The target is programmed cell death protein 5.

Target sequence: NPTFNVCLTFPYREAEIRNTILAQVLDQAARARLSNLALVKPDKAKAVENYLIQMARFGQLAGKVSEQGLIEILEKVSQQTEKKTTVKFNRRKVLDSDEEDDY

Starting antibody Fv, numbered sequentially along each chain: VH: QVQLVQSGAEMKKPGASVKVSCKASGYTFTSYFMHWVRQAPGQGLEWMGWIEPLLGETNYAQKFQDWVTMTRDTSINTAYMELRLRSDDTAVYYCARDNMESLVPSLADWGQGTLVTVSS VL: DIQMTQSPSFLSASVGDRVTITCRASQGISDYLAWYQQKPGKAPKLLIYAADNLQRGVPSRFGGSGSGTEFTLTISSLQPEDFATYYCQQTYSLPFTFGPGTKVEIK

Co-folded model of the target and the binder:
Amino acid sequence: NPTFNVCLTFPYREAEIRNTILAQVLDQAARARLSNLALVKPDKAKAVENYLIQMARFGQLAGKVSEQGLIEILEKVSQQTEKKTTVKFNRRKVLDSDEEDDY
Amino acid sequence: QVQLVQSGAEMKKPGASVKVSCKASGYTFTSYFMHWVRQAPGQGLEWMGWIEPLLGETNYAQKFQDWVTMTRDTSINTAYMELRLRSDDTAVYYCARDNMESLVPSLADWGQGTLVTVSS
Amino acid sequence: DIQMTQSPSFLSASVGDRVTITCRASQGISDYLAWYQQKPGKAPKLLIYAADNLQRGVPSRFGGSGSGTEFTLTISSLQPEDFATYYCQQTYSLPFTFGPGTKVEIK
Repeated sequence: NPTFNVCLTFPYREAEIRNTILAQVLDQAARARLSNLALVKPDKAKAVENYLIQMARFGQLAGKVSEQGLIEILEKVSQQTEKKTTVKFNRRKVLDSDEEDDY
Repeated sequence: QVQLVQSGAEMKKPGASVKVSCKASGYTFTSYFMHWVRQAPGQGLEWMGWIEPLLGETNYAQKFQDWVTMTRDTSINTAYMELRLRSDDTAVYYCARDNMESLVPSLADWGQGTLVTVSS
Repeated sequence: DIQMTQSPSFLSASVGDRVTITCRASQGISDYLAWYQQKPGKAPKLLIYAADNLQRGVPSRFGGSGSGTEFTLTISSLQPEDFATYYCQQTYSLPFTFGPGTKVEIK
């Protein structure tokens, strides 16, 4: 719909923004593992992608997620038990605005 | 298309707890944070916290940390906010969904609000 | 916590007037600011996100500007349906605090 382009203040589509965030929050091995998971279990991969993107947007990730870190997240998603986990984000990445590439 | 439908009004005494529900439809429930915001009569808006619905992780404003519990049930796309009530907790309680059209967070979709009245 | 202030607290205006509301943050928040409109008995409605982006479905007479610590919401020609209370909110750091509100009433 051509008339739907009223939001021209964002030069990128949602998918491009998502890929930019994922490249910043996953190390190379983790990103490869998640891409391979998407071929076999696309719904689970999408859920984890959305989780990581939201955690990044809210400053809840201390640094890039390693392949082992991703495996731990994937295991928690598979278990989906009654366990409620409060994420205590480390404030070491406290300057959310300074080197911001968050747009 | 996005709808957030909250449970009905409640009257409670100080010391009781209230559990407000927020049923979501029109989107993938686990893909967006759910926020809770309250508004005392005649007053402004106060952010209480959020729940991340995939793993159930939460973050509360410090003043509510020992008083509020946010949960969700992904089988019925419903978020909950439970608050142990004090006499000054009379307010309308809103759930609101995060906006993902931008890297900058904002609250795009709101429930209709639930009035909780605390009377002695 | 980041403190948000708004000015004025209250304004009286006529239909057709240009209205400007100011929001100030106690520290720099880049463009992590949203504006909401609220009518009595209703939930807030998102107007502006990321300081100057108009939410889908919001009339073009609304505009936002600013960055850092000072932000404005402008209504270029006030309409009868715009009489409401307006809130800013920072989403730069937790807790995501709101301004105290600006009530716009008919003169």

Nothing here was measured at the bench; every structure and every effect comes from computational prediction.

The first round puts proline in place of VH Asp98 and phenylalanine in place of VH Met100, both in CDR-H3. Asp98 forms a salt bridge with target Arg57 and lies against Phe58, while Met100 touches target Gln54. Predicted binding is reduced, so the starting design remains the reference. The pose shifts, Pro98 keeps only the Phe58 contact, and Phe100 turns to target Glu14. VH Asn99 gains a hydrogen bond to Arg57, but the lost salt bridge is a plausible cost, although the two mutations cannot be separated.

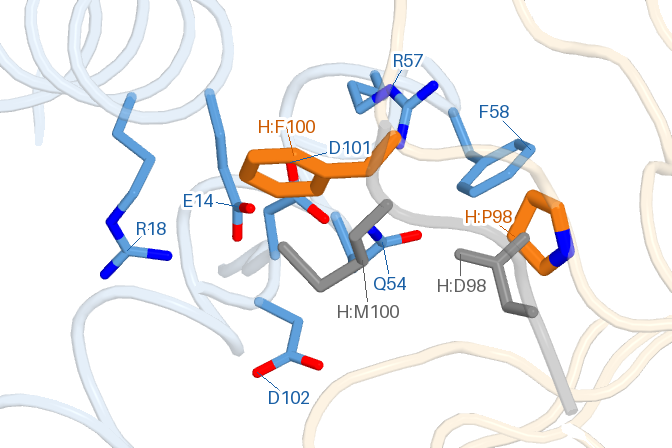
VH Asp98 to proline and Met100 to phenylalanine near target Glu14, Gln54, Arg57 and Phe58, with old side chains gray, new ones orange and target residues blue. Here and below, any dashes link polar atoms that lie close in one sampled model; the text follows the consensus of the predictions, so the two can differ.

Next comes leucine in place of VH Ser31, a CDR-H1 residue that sits against target Asn50 and hydrogen-bonds to it. This design underperforms in silico and is dropped. Leucine still touches Asn50 but has no hydroxyl to offer, and the antibody shifts, with VH Thr74 picking up a hydrogen bond to target Lys84. A small polar residue probably suits this spot better.

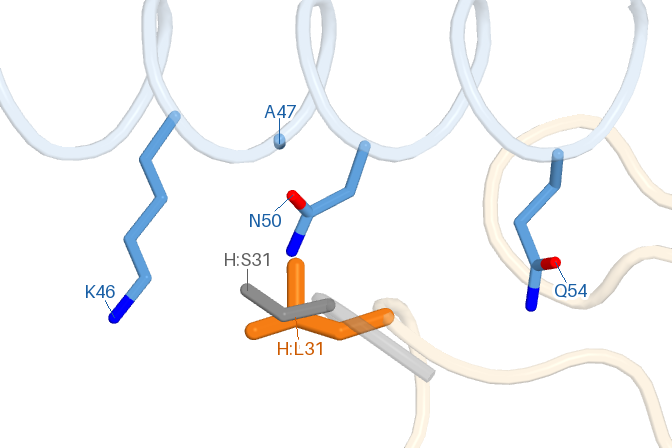
VH Ser31 to leucine beside target Ala47, Asn50 and Gln54.

Round three tries asparagine in place of VL Tyr92, which lies in CDR-L3 and has no consistent contact with the target. The mutation is predicted to be harmless, but with no gain it is not kept. Asn92 only grazes target Pro2, so little seems to depend on this side chain here.

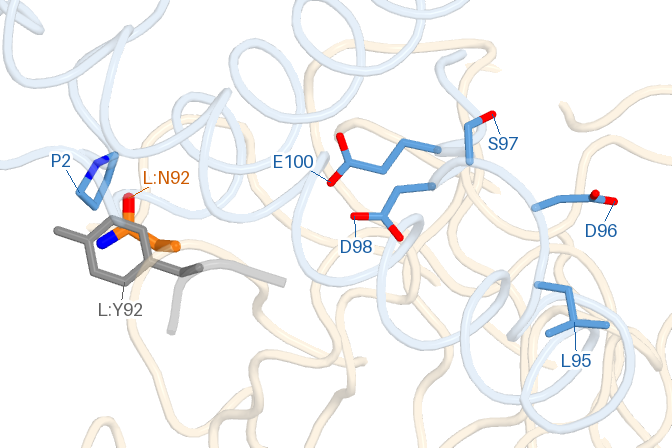
VL Tyr92 to asparagine, shown with target Pro2 and the stretch from Leu95 to Glu100.

Back in CDR-H3, glutamate goes in place of VH Pro105, whose ring rests on target Phe58. Predicted binding falls, and the reference stands. Glu105 still touches Phe58 and makes a salt bridge with target Arg57, but the pose moves. Arg57 loses its salt bridge with VH Asp98 and its hydrogen bond to the VH Ser102 backbone, and VH Phe33 comes off Phe58. The new acid appears to compete for an arginine that already has good partners.

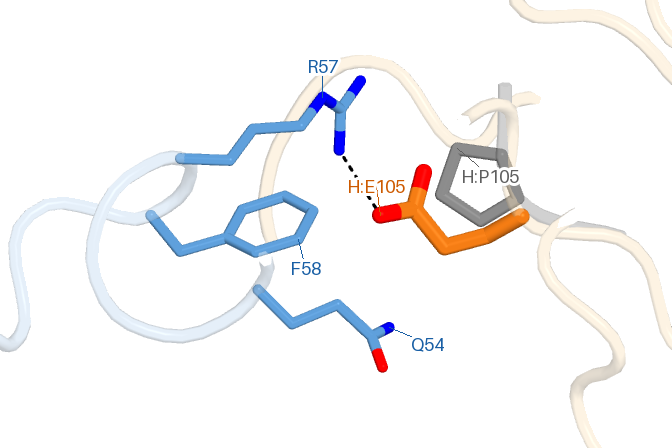
VH Pro105 to glutamate near target Gln54, Arg57 and Phe58, with the old binder overlaid on the new pose.

Round five puts tyrosine in place of VH Leu103. This CDR-H3 leucine contacts target Ile17 and Ile21, and its backbone hydrogen-bonds to target Arg57. The mutation is predicted to be helpful, and this design becomes the reference. In an adjusted pose, Tyr103 keeps the backbone bond, lies against target Leu8, Ile21 and Arg57, and hydrogen-bonds to the backbone of target Ala56. VH Met100 meanwhile moves from target Gln54 to Arg13. Tyrosine likely suits the site because its ring covers nonpolar surface while its hydroxyl finds a polar partner.

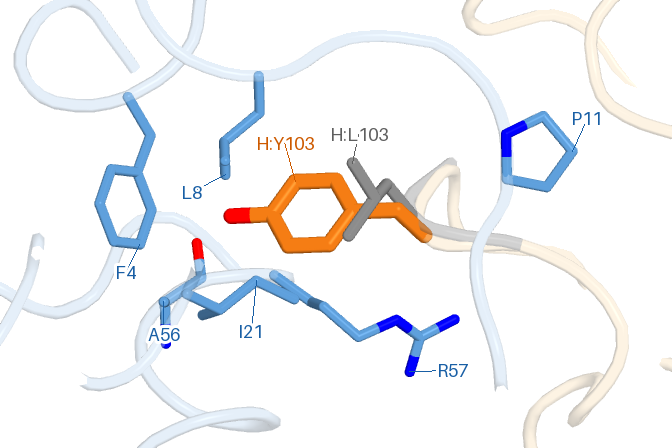
VH Leu103 to tyrosine among target Leu8, Ile21, Ala56 and Arg57, with the old binder overlaid on the new pose.

The following round puts leucine back in place of VH Tyr103, with its contacts to target Leu8, Ile21, Ala56 and Arg57, and glycine in place of VL Tyr32, a CDR-L1 residue with no stable target contact. Predicted binding is sharply reduced, and neither mutation is kept. Leu103 returns to target Ile17 and Ile21, and as the pose shifts, VH Leu54 leaves target Val77 and VH Met100 leaves Arg13. Undoing the previous gain presumably explains part of the drop. Gly32 may add to it by removing support for nearby loops, but it is not tested alone.

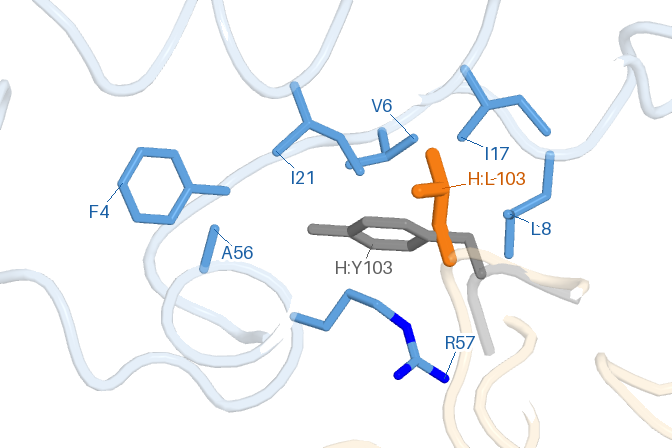
VH Tyr103 to leucine, shown with target Leu8, Ile17, Ile21, Ala56 and Arg57.

In CDR-H2, tyrosine is tried in place of VH Glu52, which lies against target Tyr51. The design underperforms badly in silico and is discarded. Tyr52 keeps that contact and hydrogen-bonds to the backbone of target Ala47, and VH Glu57 gains a salt bridge with target Lys76. However, the shifted pose loses the bond from VH Ser31 to target Asn50, along with the packing of VH Trp50 on Gln60 and VH Leu54 on Tyr51. The ring is probably too bulky to fit without displacing its neighbours.

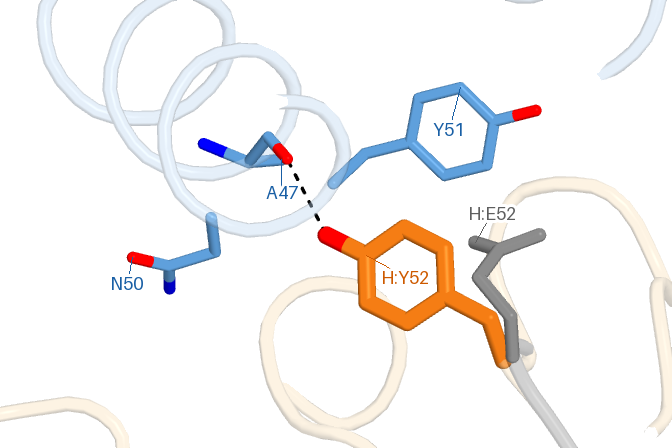
VH Glu52 to tyrosine near target Ala47, Asn50 and Tyr51, with the old binder overlaid on the new pose.

Round eight places tyrosine at VH Met100, which in the reference touches target Arg13. Predicted binding is essentially unchanged, and methionine stays. Tyr100 merely brushes target Phe10, suggesting that the methionine's contact with Arg13 is worth little.

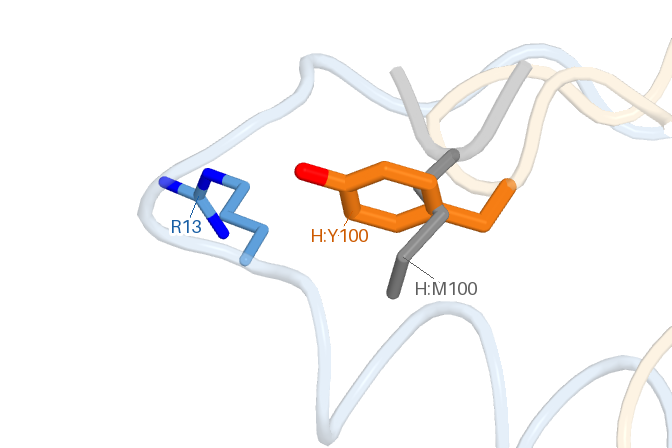
VH Met100 to tyrosine beside target Arg13.

Two mutations follow together: arginine in place of VH Glu52, the neighbour of target Tyr51, and proline in place of VL Asp31, a CDR-L1 residue that does not reliably reach the target. The pair is predicted to be very harmful and is rejected. The model cannot place the antibody with confidence, so there are no new contacts to interpret. A long, oppositely charged side chain at VH 52 could crowd the site as tyrosine seems to, but the proline might also distort its loop.

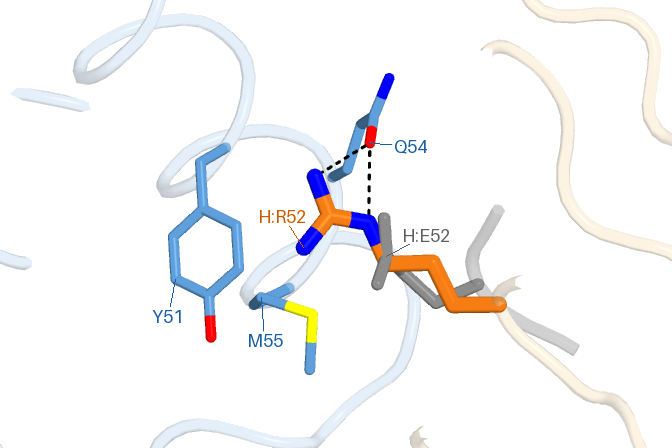
VH Glu52 to arginine, shown with target Tyr51, Gln54 and Met55.

Round ten puts aspartate in place of VH Pro105, the residue resting on target Phe58. It underperforms the reference in silico and is set aside. Asp105 forms a salt bridge with target Arg57 and a hydrogen bond to Gln54, but gives up Phe58, as do VH Phe33 and His35 when the pose moves. Both acids tried here reach Arg57 and both disturb the packing around Phe58, which suggests that the compact, nonpolar proline is worth more than an added charge pair.

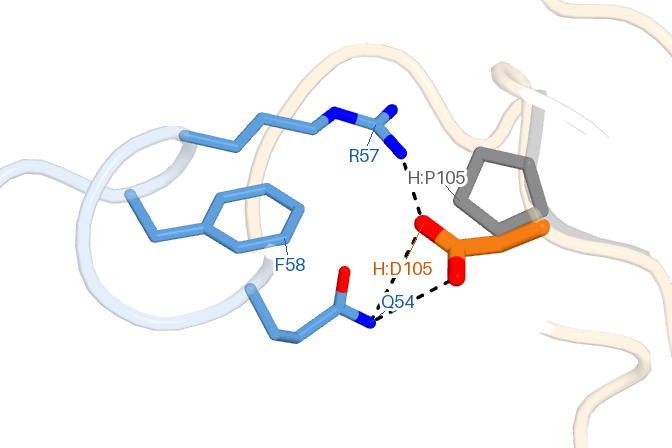
VH Pro105 to aspartate near target Gln54, Arg57 and Phe58, with the old binder overlaid on the new pose.

The next design has methionine in place of VH Tyr103 and tyrosine in place of VL Leu94. Tyr103 packs against target Leu8, Ile21 and Arg57 and bonds to Ala56 and Arg57, whereas Leu94, in CDR-L3, only skims target Phe58 and Gln60. Together they leave predicted binding about where it was, so the reference holds. Met103 preserves the packing but not the hydrogen bonds, while Tyr94 hydrogen-bonds to Gln60 and to the Phe58 backbone. A loss in VH may be cancelling a gain in VL, or both mutations may be nearly neutral.

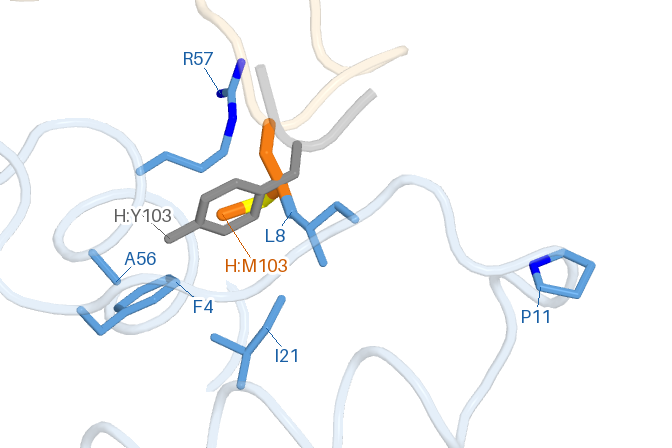
VH Tyr103 to methionine among target Leu8, Ile21, Ala56 and Arg57.

Round twelve tests leucine in place of VH Asp98, the salt-bridge partner of target Arg57 and a neighbour of Phe58. Predicted binding drops steeply, and the aspartate is retained. Leu98 still contacts Phe58 but cannot pair with the arginine, and a new bond from the VH Phe33 backbone to target Gln54 does not compensate. Because this mutation stands alone, it is good evidence that the charge pair matters, and it fits the result with proline in the first round.

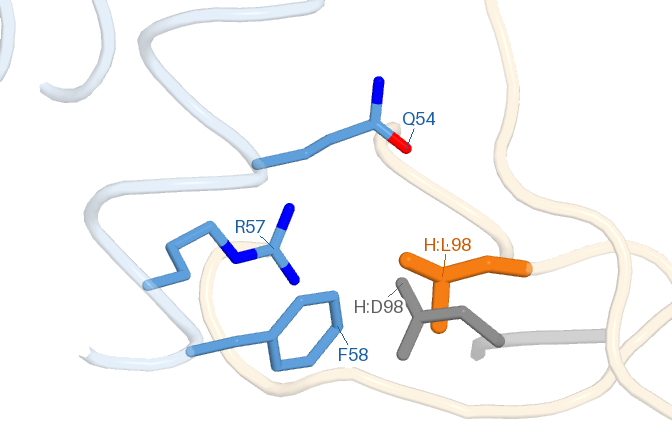
VH Asp98 to leucine beside target Gln54, Arg57 and Phe58.

Glycine then goes in place of VH Ser31, and phenylalanine in place of VH Trp50 in CDR-H2. Ser31 touches and hydrogen-bonds to target Asn50, with a backbone bond to Gln54, and Trp50 lies against target Gln60. The combination is predicted to be harmful and is not carried forward. Gly31 keeps only the backbone bond, while Phe50 touches both Gln60 and target Phe58. Losing the serine's bond to Asn50 would echo the leucine result, although the smaller ring at VH 50 could equally be responsible.

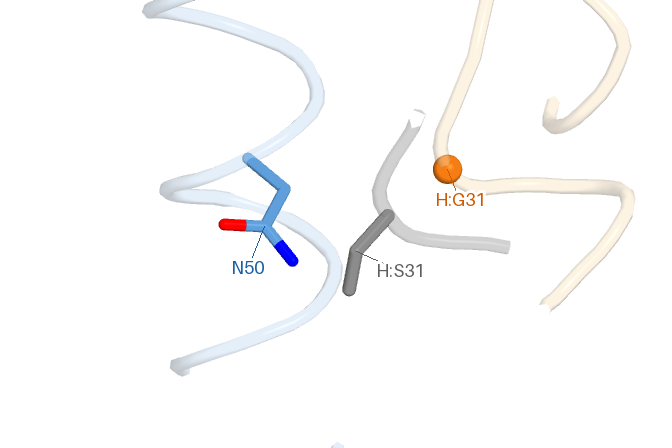
VH Ser31 to glycine next to target Asn50.

Round fourteen puts proline in place of VH Met100, which still touches target Arg13. This design outperforms the reference in silico and replaces it. Pro100 makes no lasting contact with the target, and the only gain is that VH Trp50 now also reaches target Phe58. Direct contacts explain little here. Proline may hold CDR-H3 in a favorable shape, which would fit with tyrosine making no difference at the same position.

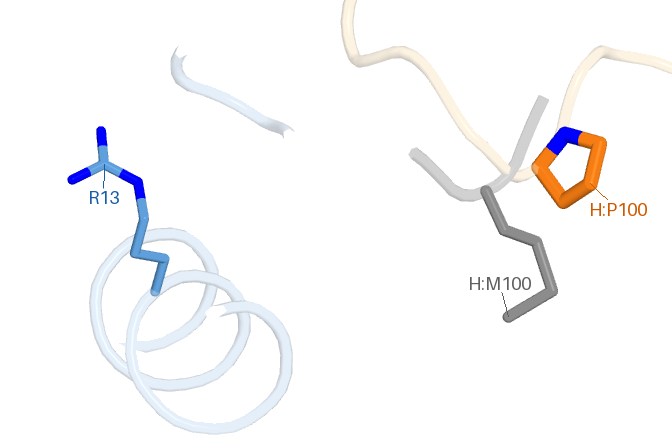
VH Met100 to proline near target Arg13.

Next is leucine in place of VH Trp50, which now spans target Phe58 and Gln60. Predicted binding is greatly reduced, so tryptophan stays. Leu50 reaches Phe58 but not Gln60. The broad indole ring probably fills a space that leucine cannot, and the same shortfall may have contributed when phenylalanine was tried here.

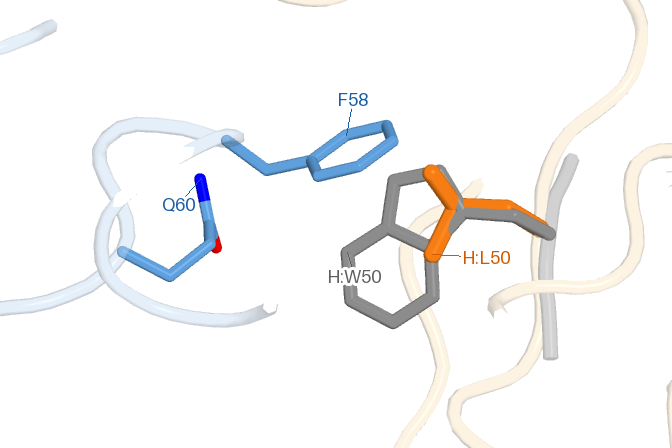
VH Trp50 to leucine beside target Phe58 and Gln60.

Round sixteen introduces proline in place of VH Glu57, a CDR-H2 residue that touches target Tyr51 and hydrogen-bonds to it. The mutation is predicted to be harmless, though no better, and the reference is kept. Pro57 makes only glancing contact with target Tyr51 and Met55. The glutamate's hydrogen bond therefore seems dispensable, perhaps because water can satisfy the same groups.

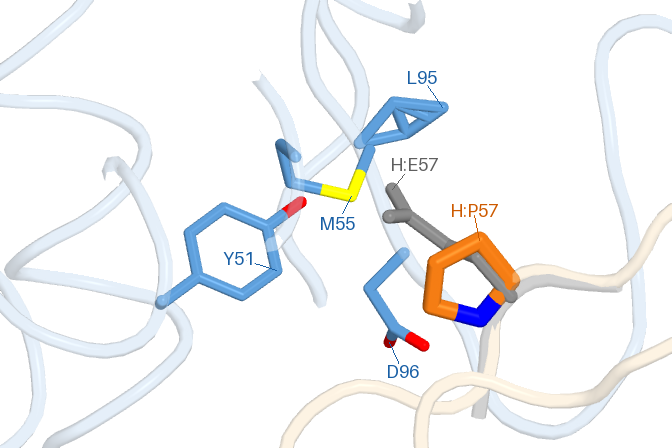
VH Glu57 to proline near target Tyr51 and Met55, with the old binder overlaid on the new pose.

Round seventeen combines histidine in place of VH Tyr32 with tyrosine in place of VL Leu94. The CDR-H1 tyrosine has no regular target contact, and Leu94 just grazes target Gln60. Predicted binding is improved, and both mutations enter the reference. His32 also stays clear of the target, while Tyr94 again hydrogen-bonds to Gln60 and the backbone of target Phe58. Those bonds make Tyr94 the likelier contributor, but it is never tested alone, and an indirect effect of His32 remains possible.

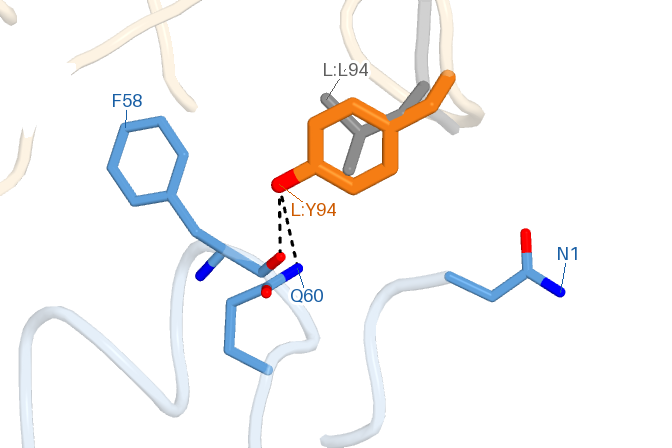
VL Leu94 to tyrosine near target Phe58 and Gln60, with the old binder overlaid on the new pose.

That design is the best of the run. It carries VH His32, Pro100 and Tyr103 together with VL Tyr94, has a confidently modelled interface, and far outperforms the starting antibody in silico.

Final sequence: VH: QVQLVQSGAEMKKPGASVKVSCKASGYTFTSHFMHWVRQAPGQGLEWMGWIEPLLGETNYAQKFQDWVTMTRDTSINTAYMELRLRSDDTAVYYCARDNPESYVPSLADWGQGTLVTVSS VL: DIQMTQSPSFLSASVGDRVTITCRASQGISDYLAWYQQKPGKAPKLLIYAADNLQRGVPSRFGGSGSGTEFTLTISSLQPEDFATYYCQQTYSYPFTFGPGTKVEIK

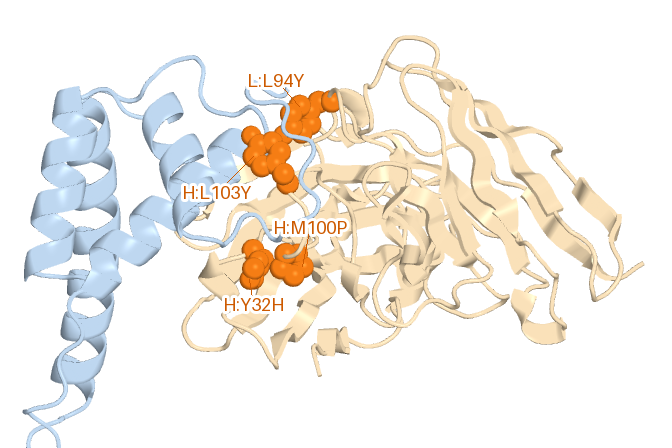
The whole final complex, with the target pale blue, the binder pale orange and side chains that differ from the start as orange spheres.

The predictions favor a binder built around the target's helical Arg57 and Phe58. Arg57 is best served by an aspartate at VH 98, backbone hydrogen bonds from VH 102 and 103, and a tyrosine at VH 103 that covers both the arginine and target Ile21. Phe58 wants to be surrounded by rings, here VH Phe33, His35, Trp50 and Pro105 and VL Phe96. The target's adjoining loop residue Gln60 suits a large tryptophan at VH 50 and probably a hydrogen-bonding tyrosine at VL 94.

Near target Asn50 and Tyr51, the models prefer to keep a small serine at VH 31 and glutamate at VH 52, with VH Leu54 and Leu55 supplying nonpolar contact. Proline is favored at VH 100, possibly for loop shape, while VH 57 and VL 92 tolerate the substitutions tried. The things to avoid, by these predictions, are removing the acid at VH 98, adding another at VH 105, shrinking VH Trp50, and putting bulky side chains at VH 31 or 52. A new hydrogen bond or salt bridge is not expected to pay if it displaces the packing already in place.